# Side-chain replacements in a minibinder against kinesin light chain

The target was a kinesin light chain from Bdelloidea, possibly a single domain of it: MGNYPKAFSYYGKALEIRQQSLPSNHPDLASSYNNIGFVHNDMGNYPEALSLHEKVLKIRQQSLPSNHRDLAQSYNNIGLVHENMGIYSKARTFYERAIQIAQQSLSSNHPKLQMLRNNLERVKNK

The starting design was a helical minibinder of 66 residues: SILEEIERLLKELVDAALAGDEKAQRETFAALRKAVNDSGNPDIYQAYERYANYFPKFAKELNEQD

The predicted pose of the binder on its target:
Amino acid sequence: MGNYPKAFSYYGKALEIRQQSLPSNHPDLASSYNNIGFVHNDMGNYPEALSLHEKVLKIRQQSLPSNHRDLAQSYNNIGLVHENMGIYSKARTFYERAIQIAQQSLSSNHPKLQMLRNNLERVKNK
Amino acid sequence: SILEEIERLLKELVDAALAGDEKAQRETFAALRKAVNDSGNPDIYQAYERYANYFPKFAKELNEQD
Repeated sequence: MGNYPKAFSYYGKALEIRQQSLPSNHPDLASSYNNIGFVHNDMGNYPEALSLHEKVLKIRQQSLPSNHRDLAQSYNNIGLVHENMGIYSKARTFYERAIQIAQQSLSSNHPKLQMLRNNLERVKNK
Repeated sequence: SILEEIERLLKELVDAALAGDEKAQRETFAALRKAVNDSGNPDIYQAYERYANYFPKFAKELNEQD
């Protein structure tokens, strides 16, 4: 968790490069849609953020195995938006799903699982 | 500090991407991922994962080596 205002400028430049060079519906394009979703989330435009992250989830469900760490990432991203909205019961549900998926392919002490568990703990008692 | 190193690597990686220097991008991304992992901080990992979405090719390559 750092404040990276300069990083947002650099993210925007990197996104433009990737969108110009990637076909639509490609998994890499799904990553680009994720980044736009985060921009909306940071701006407080939660309906658009959810719409974009849910679109990415659908793409990944169609193209990746059910235990893929990128599927877990998509559930985590939706959880983050719900957490920012203060809808902690939904945030918890999505974080739990992300952990369930990531556990199938990552070791128990993997940094990604540690991050997901930290997210769940943050909302669990709210 | 580890946070200063991570911020430096973030800026360097964007500069390499804008220059179209794939070798520099790959090397800098790997160094960033290592520094984030070495930090042991889940909040830093969360910020890293957002940033890694701009470099999905390299993220996938390193994840496959895990």

The site lay mostly along the target's helices. It offered nonpolar surface at L15, F38, L80, P111 and M115, amide groups at N35, N76, N118 and N119, and charges at D42, R69 and K112. The binder's third helix covered most of this ground, while its fourth helix and tail reached target R69 and H110.

All structures and outcomes described here came from computation, not from measurements of binding. In each round, a script made replacements in the best design so far, and the variant was compared with that design.

## 1. Y51L

Binder Y51, in the third helix, rested against target Y11 and was replaced by leucine. The change was expected to help and was carried forward.

The smaller side chain found no consistent partner on the target in this model, so the contacts did not explain the gain.

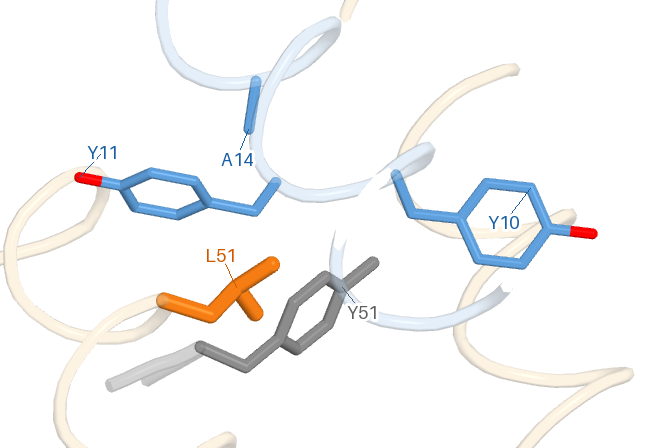
Y51L near target Y10, Y11 and A14, with the old side chain in gray, the new one in orange and target residues in blue. In every panel, a dashed line is a polar contact in that particular model; the description keeps to bonds found in a majority of the models.

## 2. P56T+N63Y

Two residues of the binder's fourth helix changed together: P56, which touched target S31, and N63, which lay against target R69. The pair was expected to hurt and was dropped.

The binder adopted a different pose. Its T56 only grazed target Y11, A14, R18 and N35, while its Y63 met target Y4, V39 and D42, hydrogen-bonding to the last. These contacts belonged to a less favorable arrangement, for which this round could not single out either replacement.

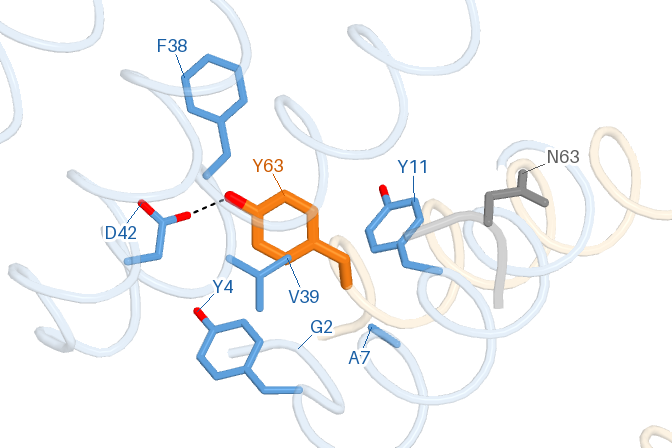
N63Y near target Y4, V39 and D42, with the old binder laid onto the new pose.

## 3. N63Y

Binder N63, the neighbor of target R69, next became tyrosine alone. This was expected to hurt badly, and asparagine stayed.

The variant could not be placed reliably on the target. A bulky ring probably fitted poorly where a compact polar group had met the arginine.

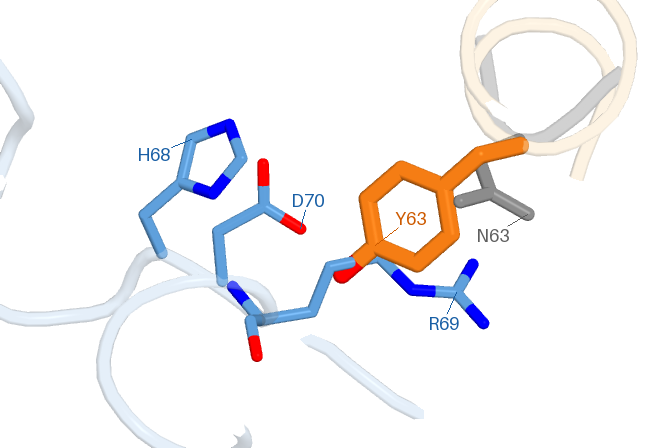
N63Y beside target H68, R69 and D70, with the variant laid onto the earlier design's pose.

## 4. Q46V

Valine replaced binder Q46, a third-helix residue that hydrogen-bonded to target N76 and N119 and leaned on L80 and M115. Expected to hurt greatly, the replacement was discarded.

No dependable binding arrangement emerged. Valine is short, branched and unable to form side-chain hydrogen bonds, so the loss suggested that this spot needed glutamine's reach and amide tip despite its nonpolar neighbors.

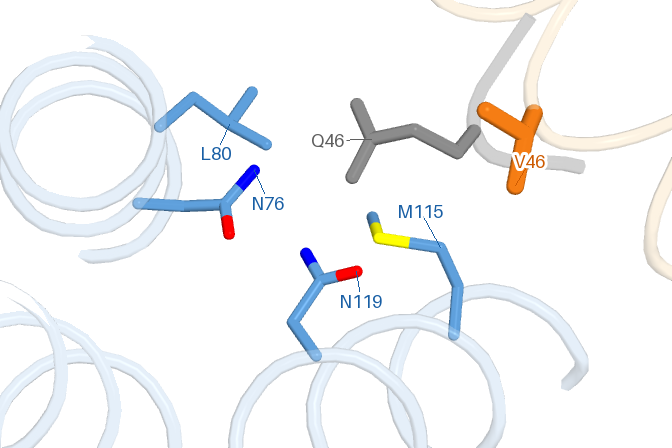
Q46V among target N76, L80, M115 and N119.

## 5. L10Y

In the binder's first helix, L10 touched target A7 and was exchanged for tyrosine. The expected effect was negligible, so leucine remained.

The ring lay against target F8 and Y11, and binder I44 also reached F8, but binder P56 lost touch with target S31. The gains and losses may have canceled out.

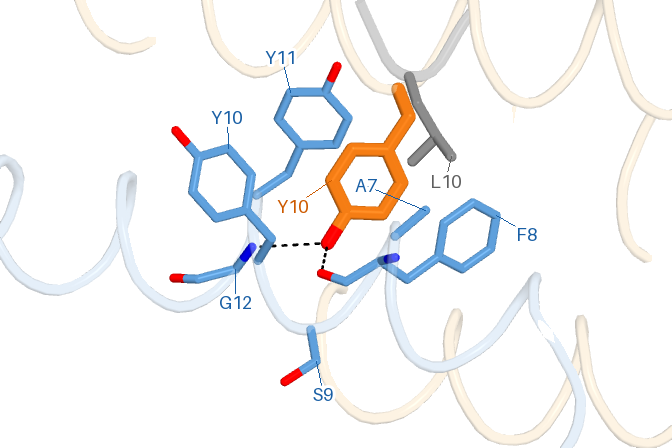
L10Y near target A7, F8 and Y11.

## 6. P56Q

Binder P56, next to target S31 at the start of the fourth helix, became glutamine. The change was expected to hurt severely and was not kept.

The binder's position was too uncertain to assign new contacts. Proline restricts the backbone and often suits a helix's first turn, so a flexible residue may have loosened the local geometry.

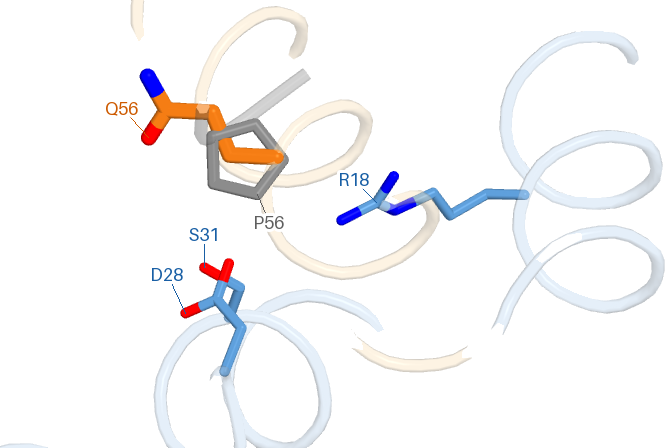
P56Q near target R18, D28 and S31, with the variant laid onto the earlier design's pose.

## 7. L10Y+D66H

Tyrosine again replaced binder L10, beside target A7, while histidine replaced the binder's terminal D66, which formed a salt bridge with target R69 and a hydrogen bond with H110. Together they were expected to hurt a great deal, and neither was retained.

The complex had no trustworthy pose. Because L10Y alone had been neutral, suspicion fell on D66H, which removed a negative charge facing the arginine, although an effect of the combination remained possible.

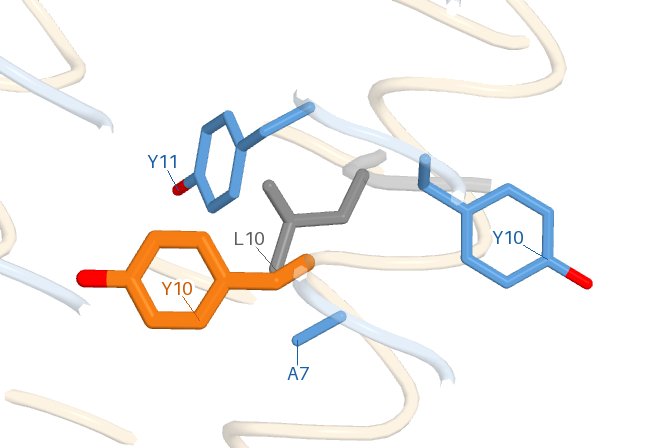
L10Y beside target A7, Y10 and Y11.

## 8. N53L

Leucine took the place of binder N53, which hydrogen-bonded from the third helix to target Q73. This was expected to hurt, and the best design so far stood.

The leucine touched target S31, N34, N35 and F38. Binder I44 gained contact with target F8, while binder E49 parted from target Q73. Broader contact with a mostly polar patch apparently did not repay the lost hydrogen bond.

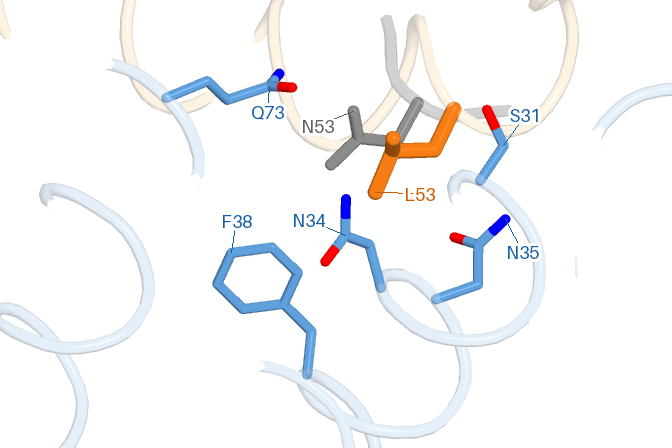
N53L among target S31, N34, N35, F38 and Q73.

## 9. E49L

Binder E49, also in the third helix, lay against target Q73 and formed a salt bridge with K112. Replacing it with leucine was expected to hurt sharply, so glutamate was kept.

The modelling yielded no convincing placement. The likely cost was leaving the target's lysine without its oppositely charged partner.

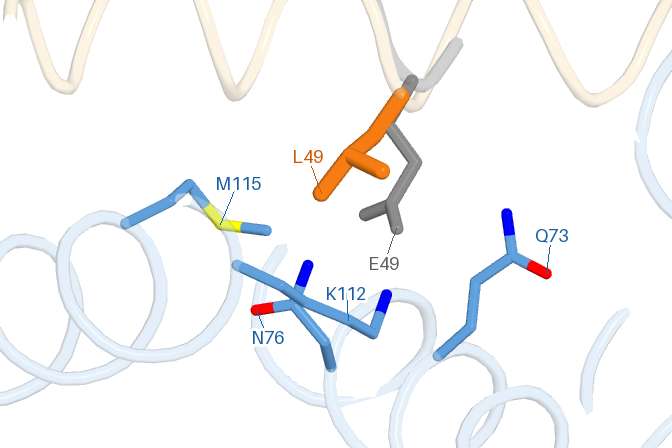
E49L near target Q73, N76, K112 and M115, with the variant laid onto the earlier design's pose.

## 10. L18Q

Binder L18, a first-helix residue with no lasting target contact, became glutamine. The replacement was expected to help, and it joined Y51L in the best design so far.

The glutamine settled against target R18. Elsewhere, binder I44 met target F8, and binder F55 gained contact with target N25. A polar amide plausibly suited the arginine's surroundings better than leucine, though the other adjustments may have contributed.

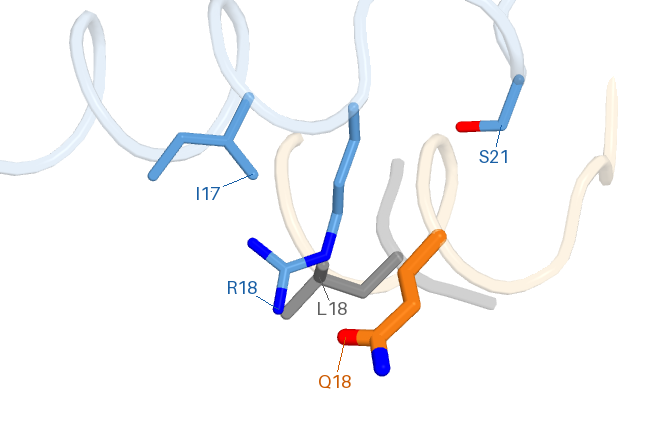
L18Q beside target I17, R18 and S21.

## 11. L51Y

Binder L51, which by now touched target F8 and L15, was returned to tyrosine. This was expected neither to help nor to hurt appreciably, and leucine stayed.

The tyrosine regained target Y11, while the contacts of binder I44 with target F8 and binder F55 with target N25 were lost. Set beside round 1, the result suggested that leucine's advantage depended on the rest of the binder.

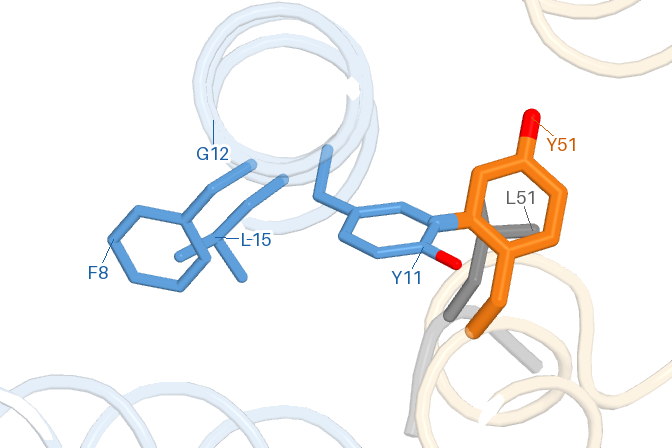
L51Y near target F8, Y11, G12 and L15.

## 12. E49D+P56R

Binder E49, the partner of target Q73 and K112, was shortened to aspartate, and binder P56, against target S31, became arginine. The combination was expected to hurt heavily and was set aside.

No reliable pose was found. Aspartate kept the charge but may have lacked the reach, and arginine removed proline's backbone restraint. Either could have been responsible.

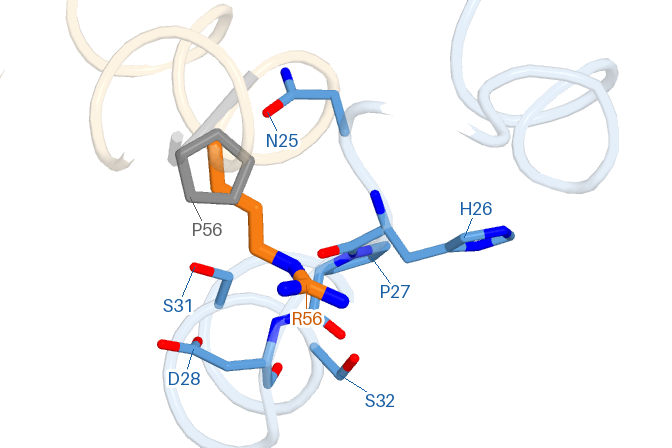
P56R near target P27, D28 and S31, with the variant laid onto the earlier design's pose.

## 13. A47G+F55N

Glycine replaced binder A47, which touched target F8 from the third helix. Asparagine replaced the binder's loop residue F55, which rested on target L15 and N25 and hydrogen-bonded to N25 through the backbone. This pair was expected to hurt greatly and went no further.

The binder's placement was unresolved. Glycine may have weakened the helix, and asparagine gave up a large nonpolar surface, but their effects could not be separated.

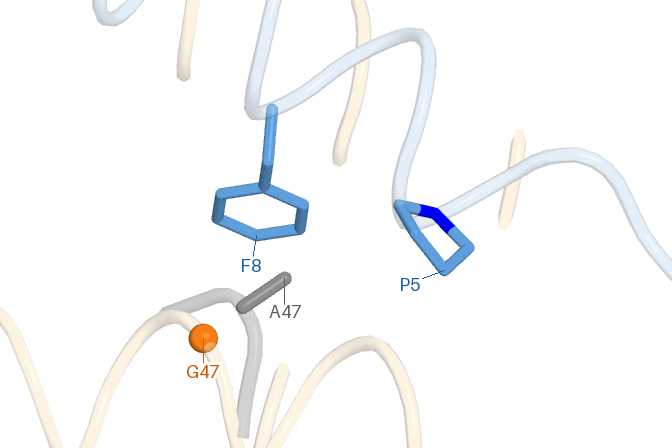
A47G beside target P5 and F8, with the variant laid onto the earlier design's pose.

## 14. Y48F

Binder Y48, lying against target F8 from the third helix, lost its hydroxyl by becoming phenylalanine. That was expected to hurt, so tyrosine remained.

The ring still met target F8. Binder P56 gained target P27, while binder F55 no longer rested on target N25. These shifts hinted at altered seating but did not clearly explain the hydroxyl's value.

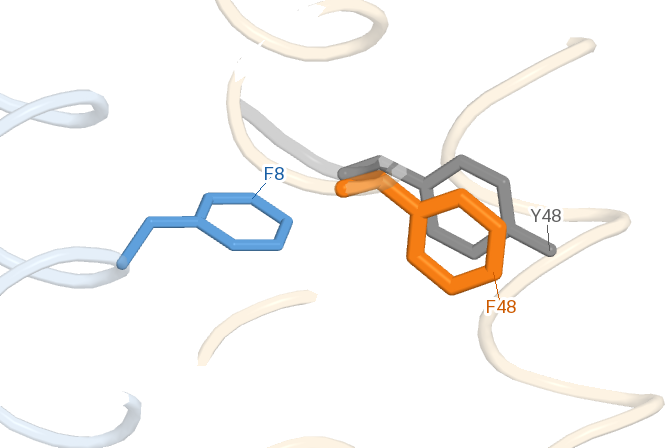
Y48F next to target F8.

## 15. F55I

Binder F55, in the loop against target L15 and N25, was changed to isoleucine. The replacement was expected to hurt severely and was rejected.

The variant could not be positioned with confidence. Since isoleucine is also nonpolar, the loop probably depended on phenylalanine's size or flat shape, whether to meet the target or to hold its own conformation.

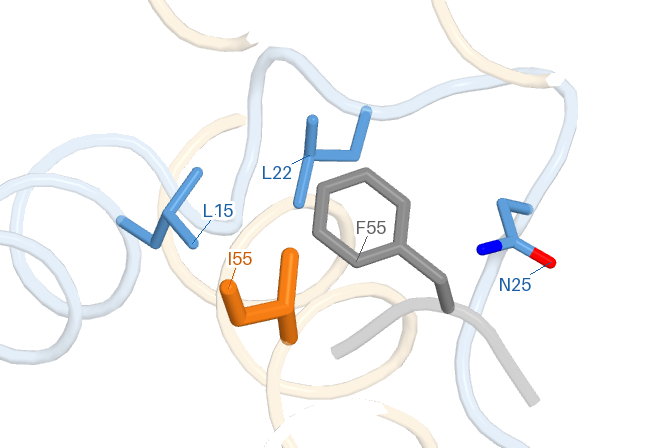
F55I near target L15, L22 and N25, with the variant laid onto the earlier design's pose.

## 16. Y54F+N63D

Binder Y54, touching target L15, E16 and N35 from the third helix, became phenylalanine. Binder N63, which lay against target R69 and hydrogen-bonded to it, became aspartate. The two together were expected to help, and both were adopted.

Binder F54 kept target L15 and N35 and traded E16 for G12. Binder D63 formed a salt bridge with target R69, despite the nearby like charge of target D70. Binder L10 and F55 no longer rested on target A7 and N25, respectively, and binder Y45 lost a hydrogen bond to target R69. The new charge pair, a more nonpolar ring beside target L15, or both may have outweighed these losses.

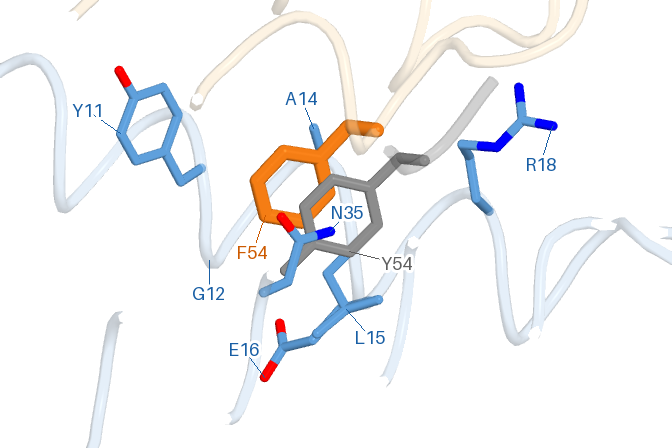
Y54F among target G12, L15, E16 and N35.

## The resulting design

The best design overall carried L18Q+Y51L+Y54F+N63D: SILEEIERLLKELVDAAQAGDEKAQRETFAALRKAVNDSGNPDIYQAYERLANFFPKFAKELDEQD

It was predicted to be far better than the starting design, and its interface was modelled with confidence.

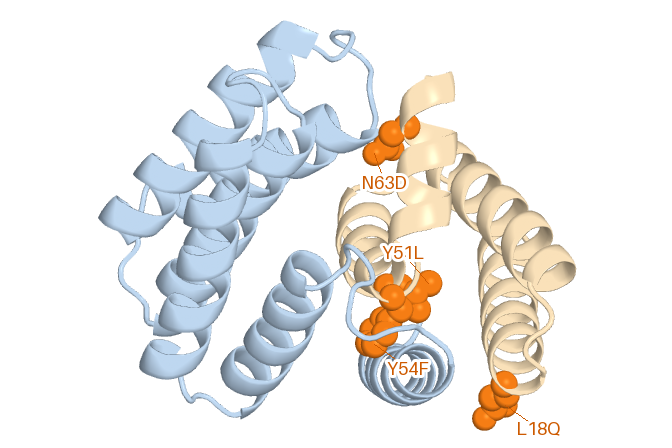
The whole final complex, with the target in pale blue, the binder in pale orange and side chains that differ from the start as orange spheres.

## What the predictions favored

The predictions favored an interface carried by the binder's third helix, with polar side chains matched to their partners: a long amide at 46 for target N76 and N119, glutamate at 49 for target K112, and asparagine over leucine at 53. Binder P42, D43 and Y45 covered the target's stretch from P111 to N118, and binder R50 paired with target D42, but none of these was varied.

Around target R69, the preferred design offered compact acidic side chains at binder positions 63 and 66. It also placed phenylalanine at 54 against target L15, although F54 and D63 were only assessed together. Elsewhere in the binder, the models favored tyrosine at 48, phenylalanine at 55, proline at 56 and glutamine at 18, while position 51 accepted leucine or tyrosine once Q18 was present.

The changes to avoid, by these predictions, were nonpolar replacements at binder positions 46, 49 and 53, a bulky ring at 63, and disturbance of the F55–P56 junction. Touching more of the target did not by itself make a design better.